Q: The target is a peptide ABC transporter substrate-binding protein from Gammaproteobacteria, possibly one domain of it: MKSIPERDWKRIRDLKDELLNVACEQIFQRIEKLSADRAGQQHKTYLELYTLIKEEDKAIADMFDGLSRNSAFFKIAALKHNGVLTDKQMELFSEETQAVVKELCQFRR

The starting design is a 72-residue minibinder: SDDERVYILMQGLEDAQDDFFNSDEGKPSEQDIYDKIDALMKKYPGHAKDIKELRDDFRERVRRKRRRRRRQ

In silico complex, binder last:
Amino acid sequence: MKSIPERDWKRIRDLKDELLNVACEQIFQRIEKLSADRAGQQHKTYLELYTLIKEEDKAIADMFDGLSRNSAFFKIAALKHNGVLTDKQMELFSEETQAVVKELCQFRR
Amino acid sequence: SDDERVYILMQGLEDAQDDFFNSDEGKPSEQDIYDKIDALMKKYPGHAKDIKELRDDFRERVRRKRRRRRRQ
Repeated sequence: MKSIPERDWKRIRDLKDELLNVACEQIFQRIEKLSADRAGQQHKTYLELYTLIKEEDKAIADMFDGLSRNSAFFKIAALKHNGVLTDKQMELFSEETQAVVKELCQFRR
Repeated sequence: SDDERVYILMQGLEDAQDDFFNSDEGKPSEQDIYDKIDALMKKYPGHAKDIKELRDDFRERVRRKRRRRRRQ
């Protein structure tokens, strides 16, 4: 079968909103860290923040835009690659899905 | 099944190829793509013919890209 098992499709659909909040929280943590170093370089830091948001928006789209049964393996791989989906959450998927996602993640690096 | 898994993974390799062609930074590199394809071929020797076709198609795409650059 070319697409994700239906149980795993339901599983990623159920996790989607939580995972989006995790991804955004990680971005906020990066914003806070970058902003904390602004003393003496406020203009440079502002420009770096703009770039950070632009690049993180691309990563958000990669993980969440166009989620479908056909794209689900690739979205789960993106979520794992970006450190949004944890190893424990990966265990919620079938062994077949875990194996495919692991291989797809290797293709990203 | 292995057939379904290999089909999905070959799609993942095509996506990695597209990343190569869309990147100006040289990541992934051409060799990174060959290494990934060769690793998949080792894991799934029963699908080596299909995976080799993917490799040959990638090589031809690279050759076309390089011809366009030389004309400029």

Where do they meet?

A: The binder's first helix lies against a hydrophobic patch formed by target F73, F74, V100, L104 and F107, and also reaches target M1 and K2. From the binder's second helix, K36 rests on target F107 and K43 forms a salt bridge with target E103. All structures and binding effects here are computed rather than measured, so they may be mistaken.

Q: With the starting design as the template, is K to L at position 36 likely to make the binder stickier?

A: No, it is predicted to be less sticky. The template's lysine leans on target F107, and although leucine might seem a good partner for an aromatic ring, the mutant has no reliable modelled placement to explain the loss.

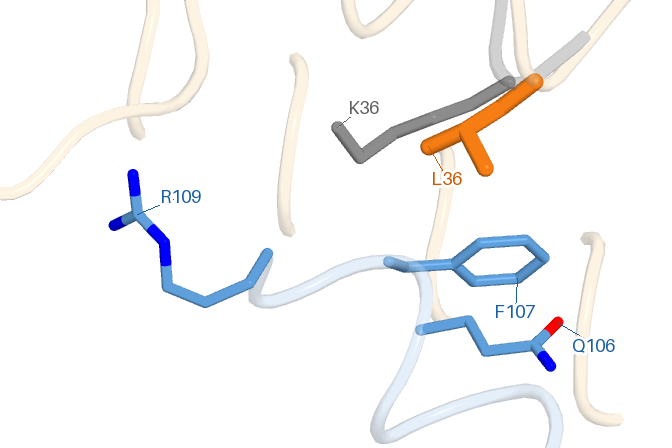
K to L at position 36, overlaid on the template's pose near target Q106, F107 and R109, with the old side chain gray, the new one orange and target residues blue. These views use one predicted model apiece and draw its polar contacts as dashes; a bond that most other predictions lack is treated as absent in the text.

Q: Would a mutant with E to A at position 4 and I to L at position 8 lose grip?

A: Yes, its grip is expected to loosen. In the template's first helix, E4 hydrogen-bonds to the backbone of target M1, while I8 nestles against target K2, F73 and V100. The mutant's pose is uncertain, and neither swap can be blamed alone.

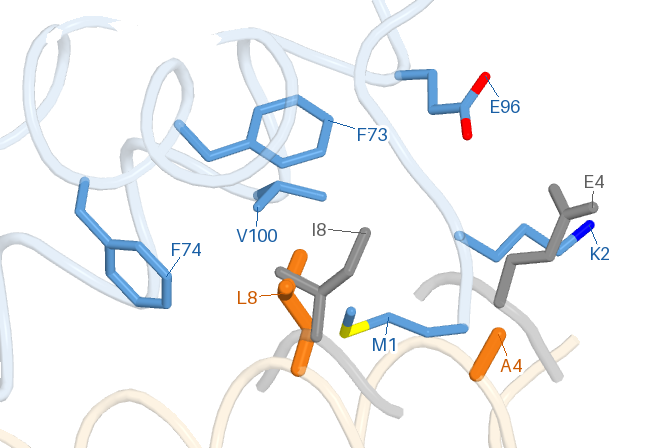
E to A at position 4 and I to L at position 8, near target M1, K2, F73 and V100.

Q: Rank E to L at position 4 plus L to Y at position 13 against the template.

A: The template is predicted to bind more strongly. Its E4 meets target M1, and its L13, further along the first helix, meets target F107. Both contacts could be disturbed, but where the new side chains settle is unclear.

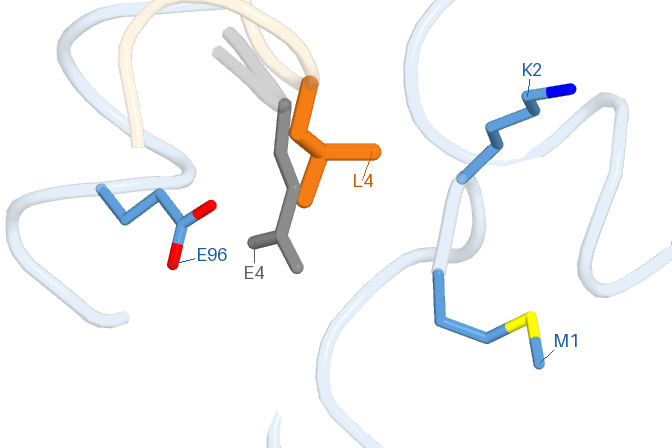
E to L at position 4, near target M1, K2 and E96.

Q: What is your verdict on E to A at position 4 with R to K at position 63: help or hindrance?

A: Neither, really, in the predictions, so the template stays. Binder A4 gives up the hydrogen bond to target M1 and touches target K2, with no negative charge left beside target E96. Those effects may offset each other. Position 63, in the binder's third helix, makes no lasting target contact either way.

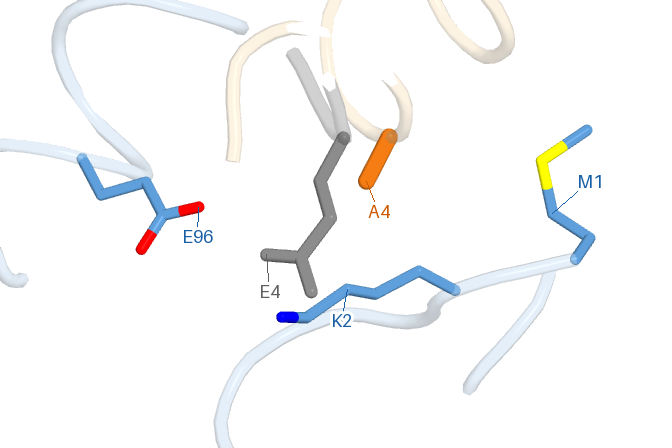
E to A at position 4, near target M1, K2 and E96.

Q: Tell me whether R to K at position 5 with K to A at position 36 gains or loses affinity.

A: It loses predicted affinity. Binder R5 only grazes target E96, A99 and V100, while binder K36 lies on target F107. Alanine may be too short for that contact, but the swaps come together and give no dependable pose.

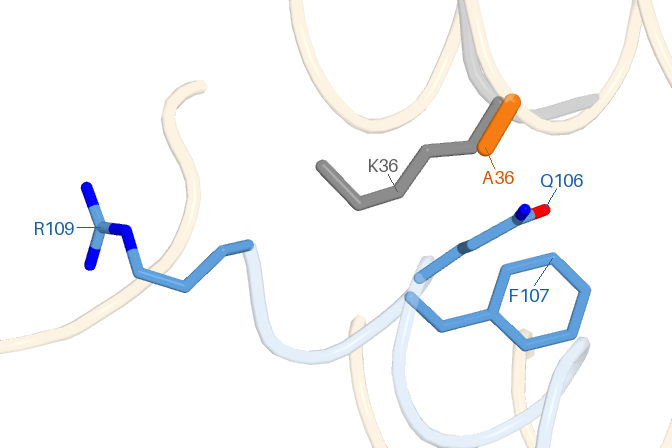
K to A at position 36, overlaid on the template's pose near target Q106, F107 and R109.

Q: Is E to L at position 4, by itself, likely to make the binder stickier?

A: No, it is modelled as less sticky, with an unsettled pose. Leucine's side chain cannot hydrogen-bond to target M1, but neither can alanine's, which seems tolerated. Leucine's greasy bulk may therefore be the trouble, so close to the charged target residues K2 and E96.

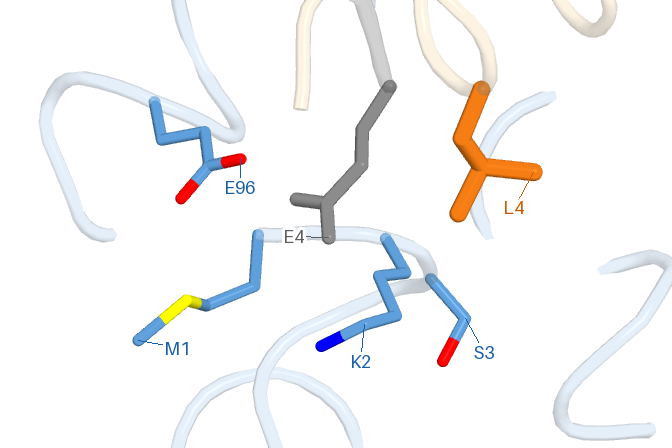
E to L at position 4, near target M1, K2, S3 and E96.

Q: Would K to I at position 36 cost the binder grip?

A: Yes, the computed grip loosens, and no clear pose emerges. Like leucine and alanine, isoleucine lacks lysine's reach and charged tip, either of which may matter beside target F107.

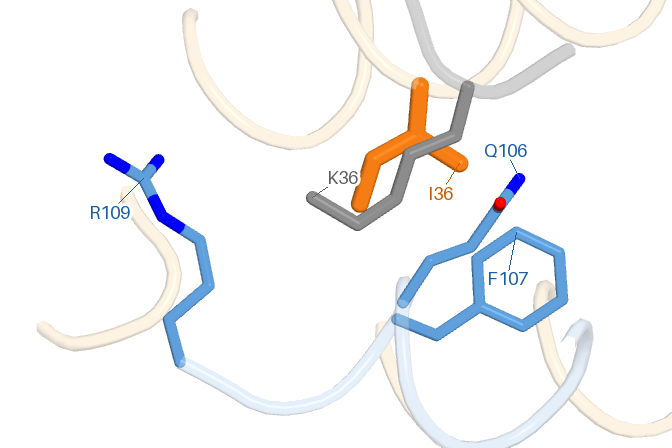
K to I at position 36, near target Q106, F107 and R109.

Q: Which binds more strongly, the template or a mutant with D to Q at position 15?

A: The mutant is predicted to be stronger and becomes the template. In the binder's first helix, D15 hardly reaches target F74, whereas Q15 lies against it, and binder I8 gains contact with that ring too. A longer, uncharged side chain probably suits an aromatic surface better than a short carboxylate.

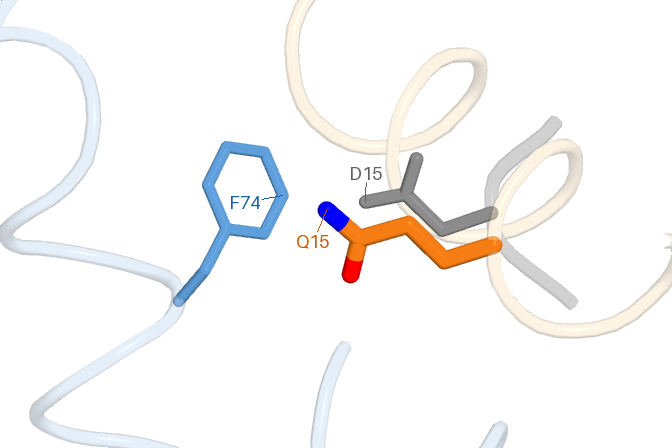
D to Q at position 15, beside target F74.

Q: Is K to V at position 36 a help, a hindrance or neither?

A: A large predicted hindrance. The mutant cannot be placed with confidence, but short, branched valine presumably fails to replace lysine's long chain along target F107.

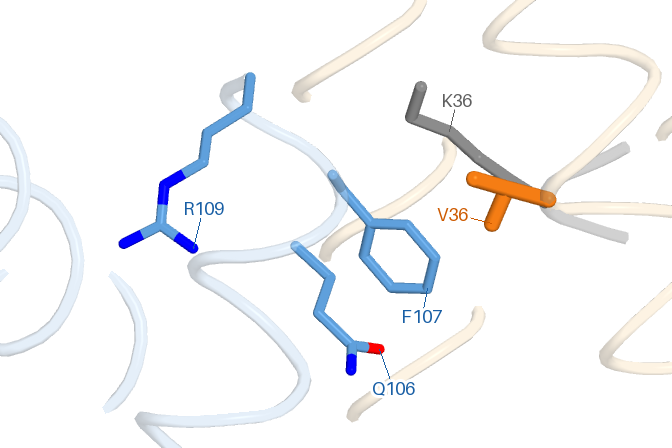
K to V at position 36, near target Q106, F107 and R109.

Q: Does A to K at position 16 with K to H at position 43 gain or lose affinity?

A: It is predicted to lose a great deal. Binder A16 just brushes target F107, so lysine might crowd that spot. At position 43, a shorter, mostly neutral histidine would probably forfeit the salt bridge to target E103. With paired swaps and no trustworthy pose, both remain guesses.

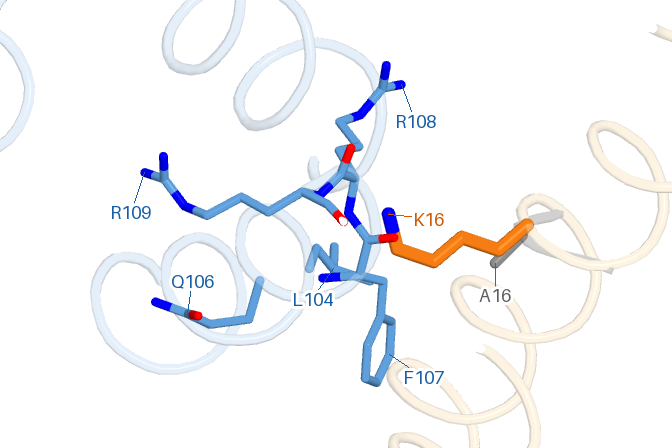
A to K at position 16, overlaid on the template's pose near target L104, F107 and R108.

Q: Is L to H at position 13 likely to make the binder stickier?

A: No, it is expected to be far less sticky. Leucine offers target F107 a nonpolar surface that the more polar histidine may not match, though the mutant's own contacts are unresolved.

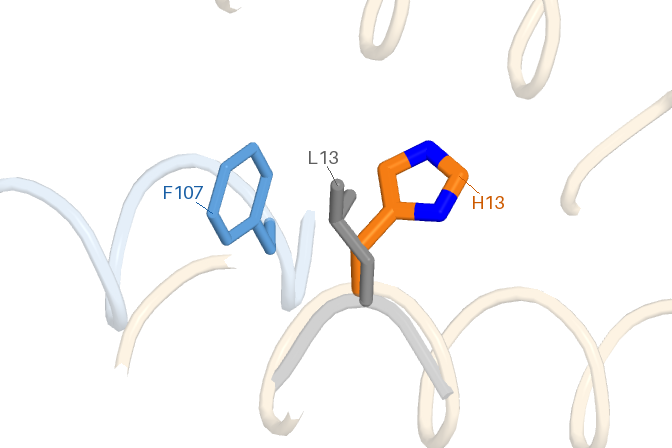
L to H at position 13, beside target F107.

Q: On the template carrying Q15, would E to A at position 4 with I to L at position 8 lose grip?

A: Yes, the modelled grip loosens again. Binder A4 only skims target K2, which E4 rests against in this template. Binder L8 keeps isoleucine's contacts with target F73 and F74 and adds target V100, so touching more residues need not mean a better fit.

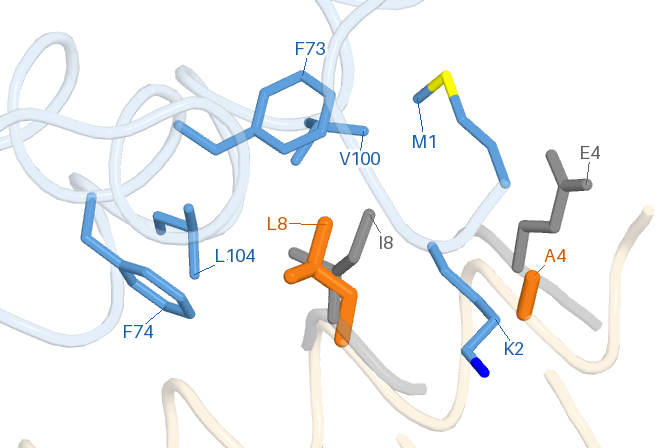
E to A at position 4 and I to L at position 8, near target K2, F73, F74 and V100.

Q: How does Q to E at position 11 with D to R at position 19 rank against the template?

A: The mutant appears far stronger in the predictions and becomes the template. Binder E11 lies on target F74, as glutamine does. Binder D19 has no steady partner, while R19 comes near target R108, a like charge. These first-helix contacts don't explain the gain, and neither swap can take sole credit.

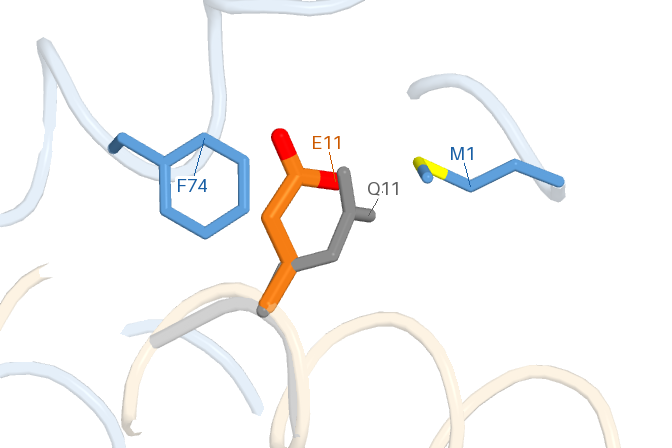
Q to E at position 11, near target M1 and F74.

Q: What is your verdict on L to I at position 13?

A: A large hindrance to predicted binding. Isoleucine still touches target F107, but binder K36 loses a hydrogen bond that this template makes to the backbone of target R109. Branching nearer the helix backbone may shift the fit around the ring.

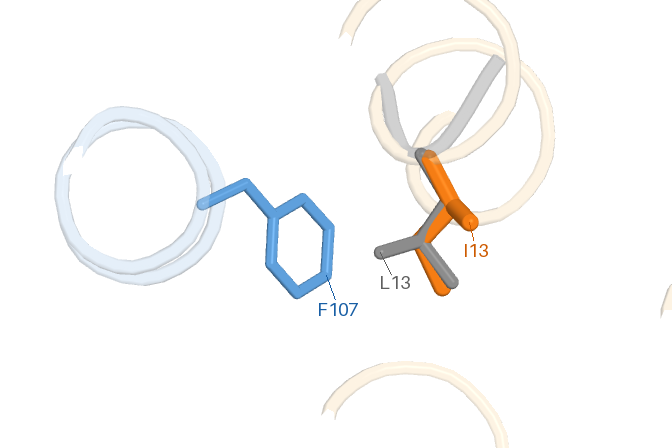
L to I at position 13, beside target F107.

Q: Tell me whether P to L at position 28 with K to A at position 65 gains or loses affinity.

A: It gains predicted affinity, and both swaps join the template. In a binder loop, P28 has no stable target contact, whereas L28 settles against target F107, R108 and R109. Binder G26 also gains a backbone-to-backbone hydrogen bond with target R109, although hydrogen bonds from binder K36 to target R109 and binder Y44 to target E103 disappear. Position 65, in the third helix, stays off the target. The loop contacts plausibly help, but the leucine swap is not isolated.

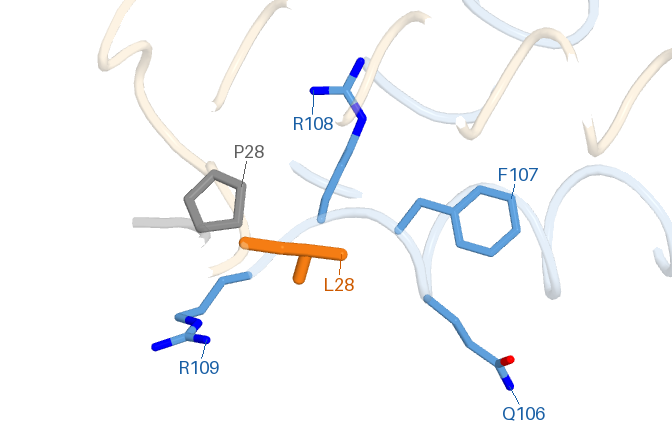
P to L at position 28, near target F107, R108 and R109.

Q: Is E to R at position 25 with L to E at position 28 likely to make the binder stickier?

A: No, it is computed to be far less sticky. Binder loop position 25 has no steady partner before or after. Binder E28 keeps only a faint touch on target F107, and the bond between binder G26 and target R109 goes. Binder E4 gains a salt bridge to target K2 and binder Y44 regains its bond to target E103, but these apparently cannot make up for the lost loop contacts.

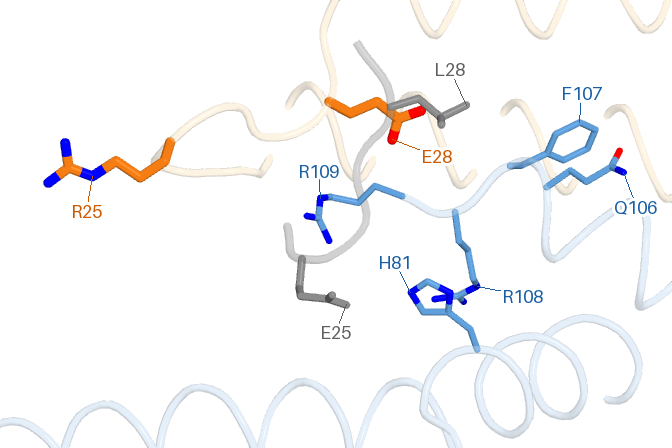
E to R at position 25 and L to E at position 28, with target H81, F107, R108 and R109.

Q: Would a mutant with E to W at position 11 and Y to R at position 44 lose grip?

A: Yes, its predicted grip loosens sharply. Binder E11 sits on target F74, and binder Y44, in a loop, lightly touches target E103. Tryptophan by a ring and arginine by an acid sound attractive, yet no convincing pose results, so the cause stays open.

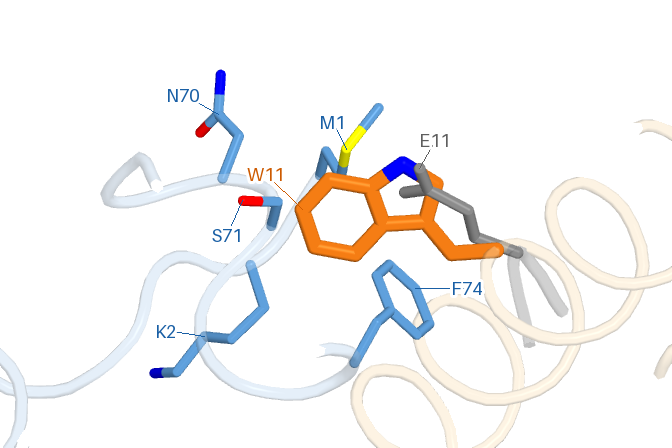
E to W at position 11, near target M1, N70, S71 and F74.

Q: Which design comes out best overall?

A: The one with Q to E at position 11, D to Q at position 15, D to R at position 19, P to L at position 28 and K to A at position 65. It is predicted to bind far better than the start, with a confidently modelled interface: SDDERVYILMEGLEQAQDRFFNSDEGKLSEQDIYDKIDALMKKYPGHAKDIKELRDDFRERVRRARRRRRRQ

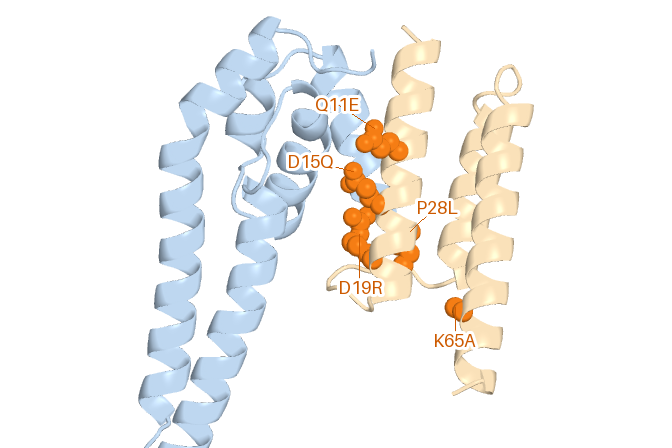
The final complex, with the target pale blue, the binder pale orange and side chains that differ from the start as orange spheres.

Q: What does this target want from a binder?

A: The predictions favor covering two aromatic patches. At target F73 and F74, that means binder I8, with E11 and the neutral Q15 alongside the F74 ring. At target F107, it means binder leucines at positions 9, 13 and 28, plus the long chain of binder K36.

Polar contacts border these patches. Binder R5 and K43 form salt bridges with target E103, and binder D32 forms one with target R109. Binder R19 and G26 hydrogen-bond to the target backbone at F107 and R109, respectively.

On the binder, the predictions disfavor leucine at position 4, histidine or isoleucine at 13, and branched hydrophobic residues at 36. Leucine at 8 and glutamate at 28 also look unfavorable, though only from paired swaps. Side-chain shape and reach seem to matter here as much as hydrophobicity.